Client: The target is a tetratricopeptide repeat protein from Akkermansia sp. NBRC 115031, possibly just one domain of it: RAATLGDPEAQFEIANTFQSIGDRKSAVTWLMKAAEQGFTRAQVNLGYCYETGDGVAKDLDKSAEWYNKAANLGNGEAKYLLDKLKERQR

The starting binder is a nanobody, numbered sequentially rather than by an antibody scheme: EVQLVESGGGLVQPGGSLRLSCVGSGRNVSIEPAGWYRQAPGQEPEFLARIDGDGSTIYADSVKGRFTISRDLAKSTVYLQMDYLKPEDTAVYYCNAVITPVGLRAWGQGTQVTVSS

Here is the predicted structure of the unmutated complex.
Amino acid sequence: RAATLGDPEAQFEIANTFQSIGDRKSAVTWLMKAAEQGFTRAQVNLGYCYETGDGVAKDLDKSAEWYNKAANLGNGEAKYLLDKLKERQR
Amino acid sequence: EVQLVESGGGLVQPGGSLRLSCVGSGRNVSIEPAGWYRQAPGQEPEFLARIDGDGSTIYADSVKGRFTISRDLAKSTVYLQMDYLKPEDTAVYYCNAVITPVGLRAWGQGTQVTVSS
């Protein structure tokens, strides 16, 4: 509760709240804030948003960029998702 | 509001087993794809397992051979069977999933698993 708006975990939870009420653009705004701070769960969710066009225009290059950032920080799901994304673009 | 709810956590002795469940809320929802993470206090969240819509699975090396992800599509439920549990498996376990038809990638609130003698 006392977490600041600069806390990436708090930013991620704010994004989840907006997503749960259907405000997808606000959700992406807050996901970006957390993702830019290296919060890997936010990076994975943002990659998914770009892969599907959820709250942002679909952009597979940006999707791959965010998955790659999370993978480089050790997120095993992101590595898998990046590999699958590349396979589908063949 | 779309939610995922984890259950099945608890206290278990080393070498024991637990089965976690994760249920998607709402009528006529599907969970595809789905996965599990865990987080111990003061540590980064750790990816454990994922099951894709086609049934393909992947596992983190730390749990491969001990944990099994599965699902029951009719119940909109994802399971994590955890065998041969060790004290280092103690953590809060979170599920995540894309819940259709909404298209939302959601996370649950977590269920505590404690492995202690």

Where do the two meet?

Consultant: On a mostly helical surface of the target, running from F12, Q19 and R24 through R41, N45 and Y48 to E77 and Y80. The nanobody covers it with CDR2, CDR3 and part of its framework. Every structure and every effect on binding here is computed, not measured.

Client: The first step is I58Y, in the binder's CDR2. What happens?

Consultant: Predicted affinity is essentially unchanged. Isoleucine and tyrosine both rest against target Y80, so the ring seems to add little. The starting design remains the current lead.

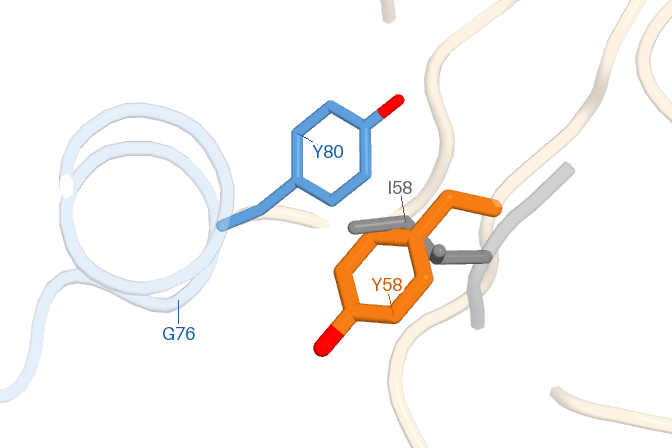
I58Y near target G76 and Y80, with the old side chain gray, the new one orange and target residues blue. Here and below, any dashes link polar atoms that lie close in one sampled model; a bond that most other predictions lack is treated as absent in the text.

Client: What about L104Q, in CDR3?

Consultant: Predicted affinity falls. Leucine packs against target Q19, and glutamine keeps that contact while adding a hydrogen bond to the Q19 backbone. That bond may not repay the cost of taking a polar amide out of water. Leucine stays.

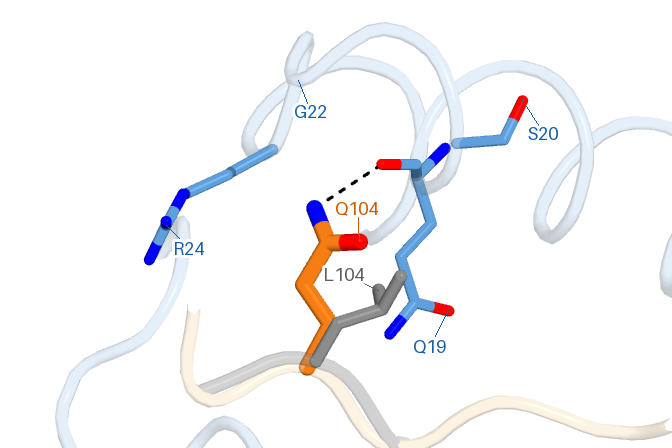
L104Q with target Q19, S20 and R24.

Client: And L104E together with R105N?

Consultant: Predicted affinity falls sharply, and the binder has no reliable placement. In the current lead, L104 touches target Q19, while R105, also in CDR3, hydrogen-bonds to N45, lies against N45 and Y48, and forms a salt bridge with E77. Asparagine lacks that reach and charge, though either mutation could be responsible.

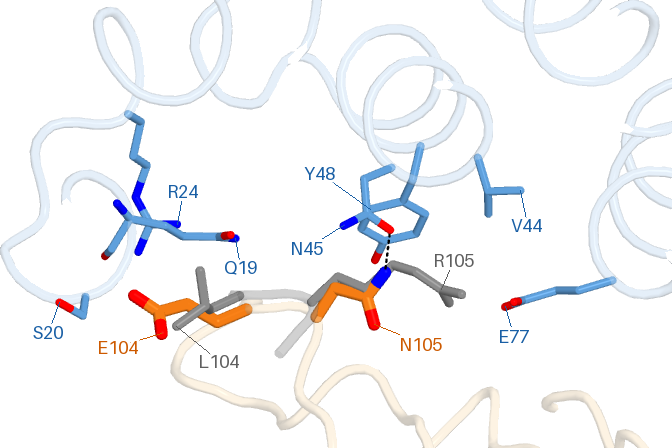
L104E and R105N with target Q19, N45, Y48 and E77.

Client: How does I58L fare with V102E, in CDR3?

Consultant: Predicted affinity rises, making this the current lead. L58 meets target Y80 as isoleucine does. Position 102 loses its backbone hydrogen bond to target R24, and the glutamate finds no stable partner. Elsewhere, binder P45 gains packing with target F39, binder Y94 with R41, and the G103 backbone bonds to Y48. The binder may be settling differently, but neither mutation can be credited alone.

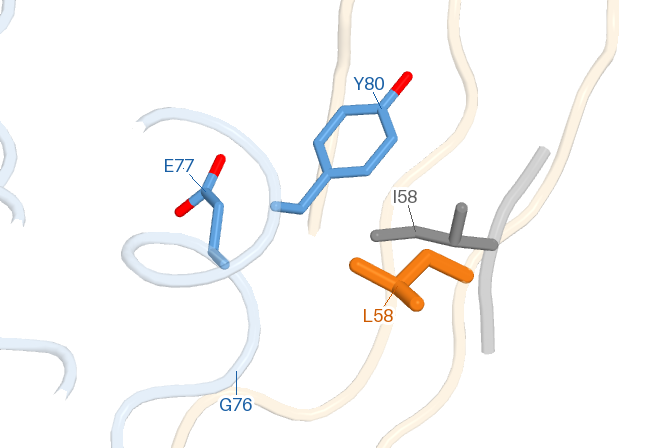
I58L with target G76, E77 and Y80.

Client: Next comes R50K with L58Q, both in CDR2.

Consultant: There is a large fall in predicted affinity, with the pose left uncertain. Binder R50 normally pairs with target E77 and packs against it and Y80, which L58 also touches. Lysine keeps the charge without arginine's flat guanidinium group, and glutamine makes a nonpolar contact polar. Either might unsettle this patch, and the pair is dropped.

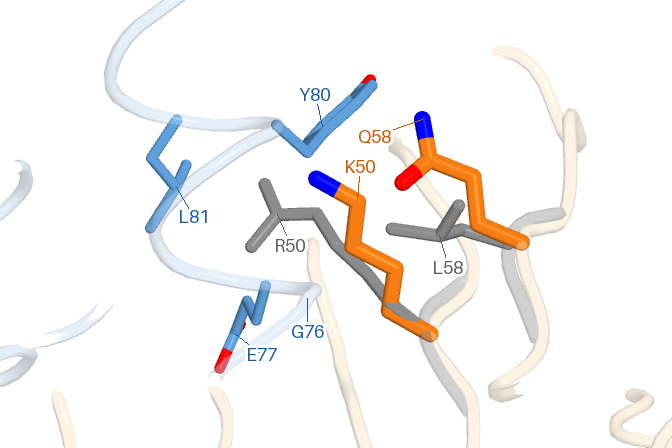
R50K and L58Q, laid onto the earlier design's pose, with target E77 and Y80.

Client: What do V98F and R105I do in CDR3?

Consultant: Predicted affinity falls steeply, and no dependable pose emerges. V98 sits against target Y48, where phenylalanine might be too bulky. Isoleucine at 105 cannot supply arginine's side-chain bonds to target N45 and E77. The two effects cannot be separated, and neither mutation is kept.

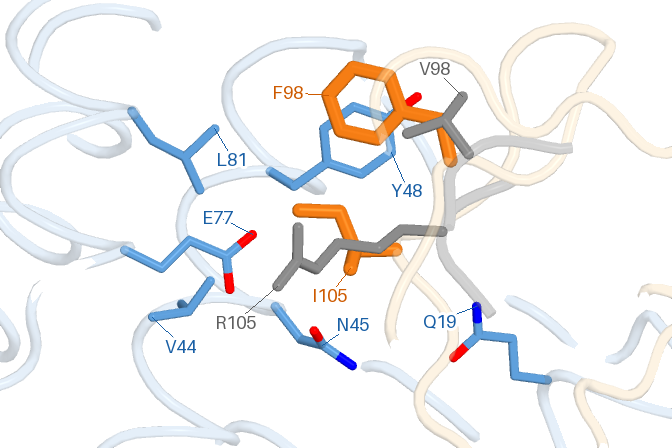
V98F and R105I with target N45, Y48 and E77.

Client: And R105Y by itself?

Consultant: Again predicted affinity falls a long way, and the placement is doubtful. This time position 105 is isolated. Tyrosine can pack and hydrogen-bond, but it has no positive charge for target E77. Arginine probably matters because it engages N45, Y48 and E77 at once.

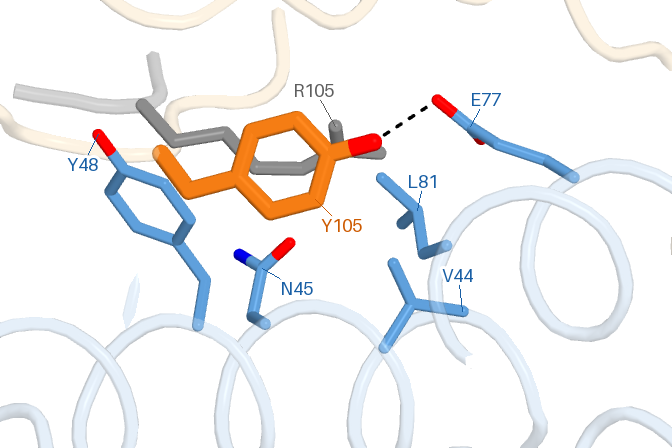
R105Y with target N45, Y48 and E77.

Client: What comes of L58Y plus L104F?

Consultant: Predicted affinity falls, so both leucines stay. Y58 still packs on target Y80. In the current lead L104 lies against target R24, whereas phenylalanine touches Q19 instead. Since tyrosine at 58 is neutral in the starting design, the ring at 104 is the likelier cause, though that is an inference.

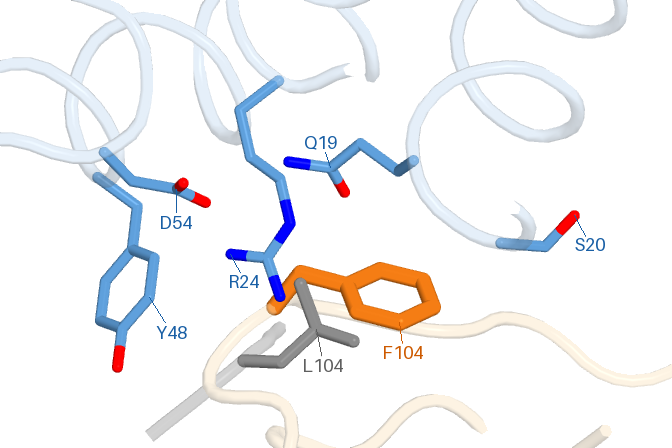
L104F with target Q19, R24 and Y48.

Client: The next step is L104M.

Consultant: Predicted affinity rises, and this becomes the current lead. Where leucine reaches only target R24, methionine spans both Q19 and R24. New backbone hydrogen bonds also appear, from binder E102 to R24 and from binder R105 to target N45. A flexible, unbranched nonpolar chain may fit along those long side chains while letting the loop settle.

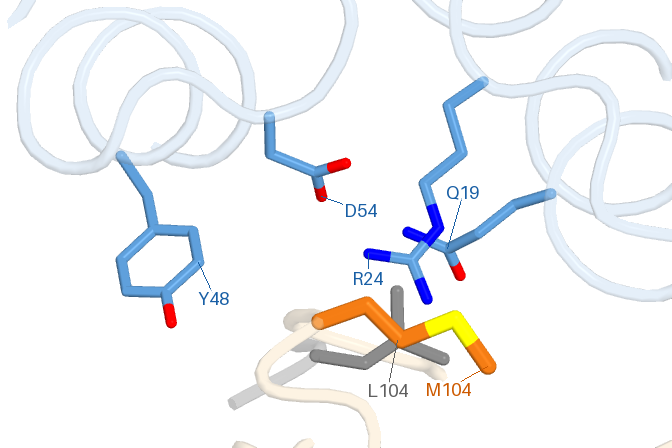
L104M with target Q19, R24 and Y48.

Client: How about D52L, in CDR2, with R105H?

Consultant: Predicted affinity falls heavily, without a trustworthy pose. Binder D52 touches and hydrogen-bonds to target Y80, a bond leucine's side chain cannot make. Histidine is shorter than arginine and mostly uncharged, so it probably serves target E77 poorly. Either loss could contribute, and the current lead stands.

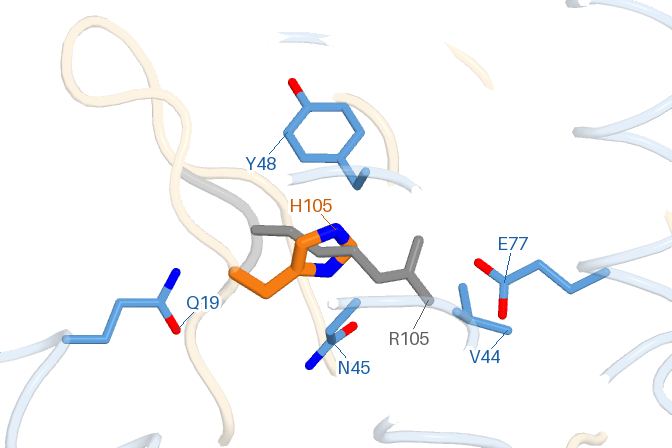
R105H with target N45, Y48 and E77.

Client: What does A34S do, in CDR1?

Consultant: It brings a large fall in predicted affinity and is set aside. Neither alanine nor serine has a lasting contact with the target, so the contacts offer no explanation.

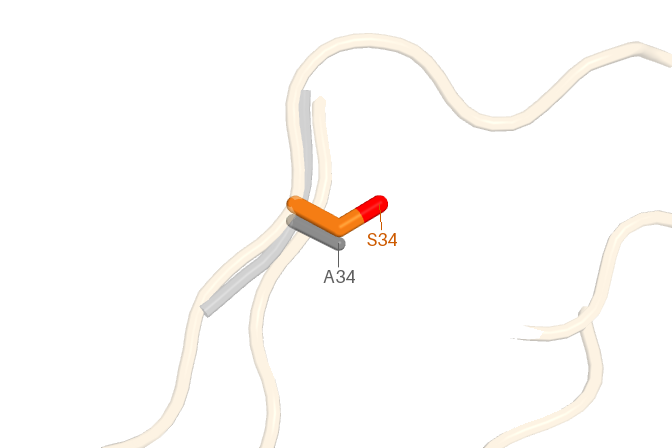
A34S, with no target residue close enough to be drawn.

Client: And L58I with G103Q?

Consultant: Predicted affinity falls, and the pair is not kept. Isoleucine preserves the packing on target Y80. The G103 backbone hydrogen-bonds to target Y48, but glutamine loses that bond and only grazes Y48 and D54. Glycine may allow a loop shape that a side chain hinders, although the mutation at 58 could share the blame.

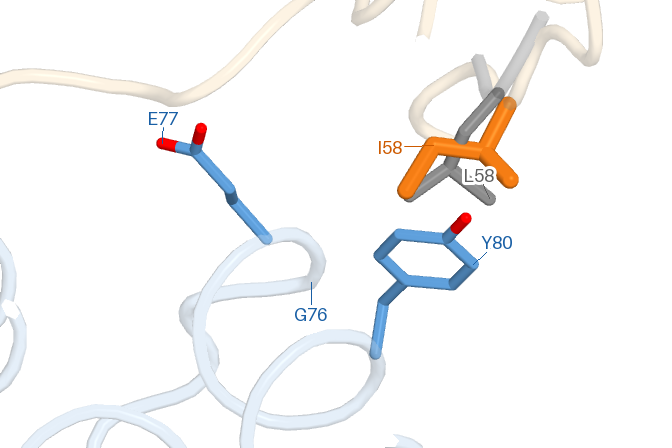
L58I with target G76, E77 and Y80.

Client: What is the result of M104Y?

Consultant: A fall in predicted affinity. Tyrosine touches target Q19 and R24 just as methionine does, but the neighbouring R105 loses its backbone hydrogen bond to Q19. The rigid ring may nudge the loop out of position, so methionine stays.

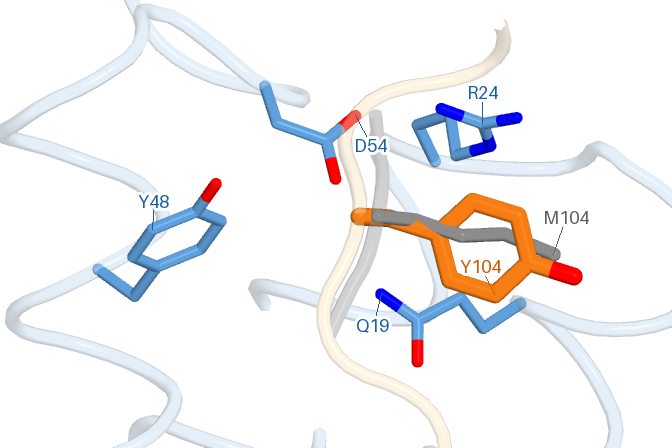
M104Y with target Q19, R24 and Y48.

Client: What about E102D?

Consultant: Predicted affinity falls markedly. Aspartate keeps the backbone hydrogen bond to target R24 and even adds a salt bridge to it, but binder M104 stops packing against R24. The shorter acid may draw R24 away from the methionine, a reminder that a new salt bridge can have a price. Glutamate is retained.

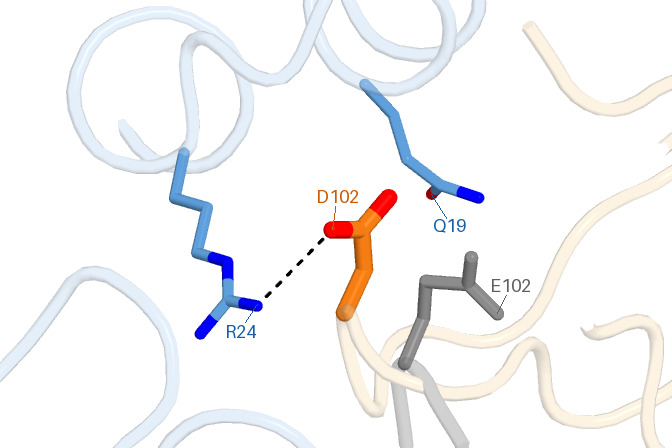
E102D with target Q19 and R24.

Client: How do D52E and R105Y do together?

Consultant: Predicted affinity falls far below that of the current lead, and the pose is unresolved. Glutamate lengthens the side chain that bonds to target Y80, while tyrosine removes the charge that pairs with E77. R105Y has a similar effect alone in an earlier lead, so this says little about D52E.

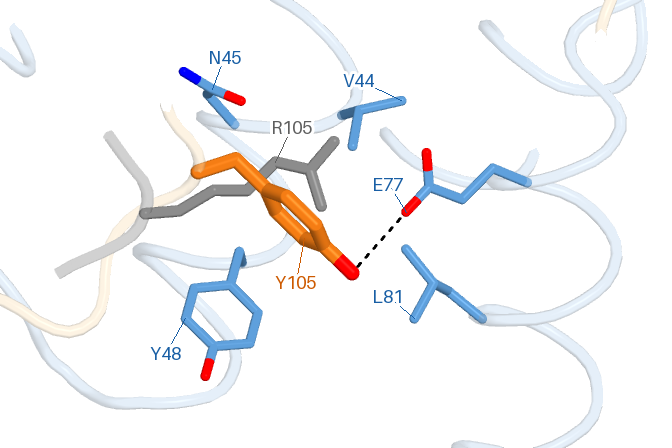
R105Y with target N45, Y48 and E77.

Client: And M104Y with R105K?

Consultant: The fall in predicted affinity is large, with no convincing placement. M104Y alone costs less and keeps its contacts with target Q19 and R24, so lysine seems to add to the loss. Positive charge may not be enough without arginine's broad, hydrogen-bonding tip to link N45 and E77. The current lead holds.

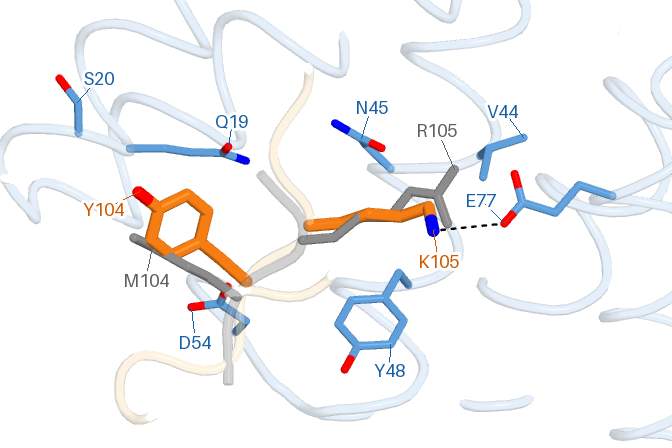
M104Y and R105K with target Q19, N45, Y48 and E77.

Client: What happens with P33A and A34S, both in CDR1?

Consultant: Predicted affinity rises, and the pair joins the current lead. Neither position contacts the target steadily before or after, so the contacts do not explain it. A34S alone is strongly unfavorable, which suggests its effect depends on its neighbour, perhaps because removing proline frees the backbone. P33A is never tested alone.

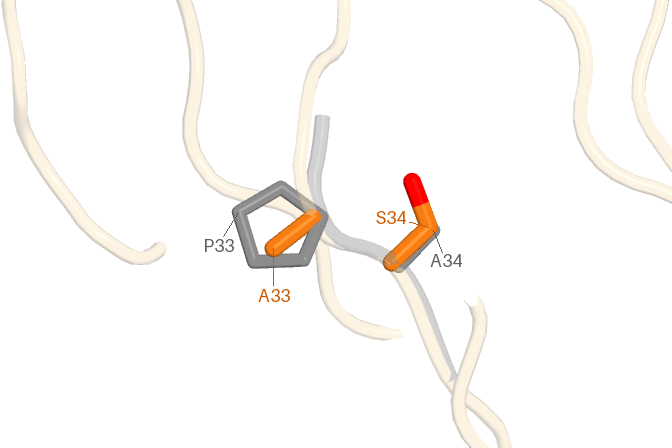
P33A and A34S, with no target residue close enough to be drawn.

Client: Which design is best overall?

Consultant: The one carrying P33A, A34S, I58L, V102E and L104M. Its predicted affinity is far above that of the start, and its interface is modelled with confidence. Its sequence is: EVQLVESGGGLVQPGGSLRLSCVGSGRNVSIEASGWYRQAPGQEPEFLARIDGDGSTLYADSVKGRFTISRDLAKSTVYLQMDYLKPEDTAVYYCNAVITPEGMRAWGQGTQVTVSS

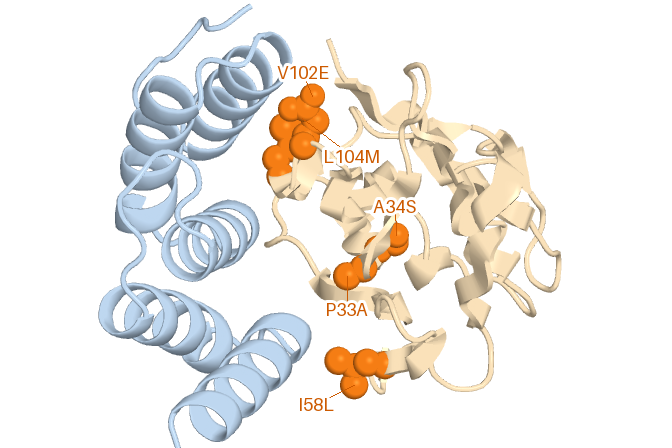
The final complex, with the target pale blue, the binder pale orange and the side chains that differ from the start as orange spheres.

Client: So what does this target want from a binder?

Consultant: The predictions favor arginine at binder position 105, engaging target N45, Y48 and E77. Every variant that replaces it, even with lysine, loses a reliable pose. Around it they favor flexible, nonpolar methionine at 104 against Q19 and R24, glycine at 103 bonding to Y48, and glutamate over aspartate at 102. Small V98 also packs on Y48, though it is only changed in a pair.

At target E77 and Y80, the best design keeps R50 for the salt bridge and D52 for the hydrogen bond, with the same caution about paired mutations. Position 58 carries leucine, and tyrosine appears tolerated. The framework contributes through binder Y37, F47, Y94 and W107, whose rings cover target F12, R41 and E77, along with P45 against F39 and R41, and Q39 bonding to E9. None of these is varied, so their importance is inferred from contacts alone.

The predictions argue against rings or glutamine at 104, and against serine at 34 while proline remains at 33. They also discourage adding a polar contact for its own sake, since both the extra hydrogen bond at 104 and the extra salt bridge at 102 come with lower predicted affinity.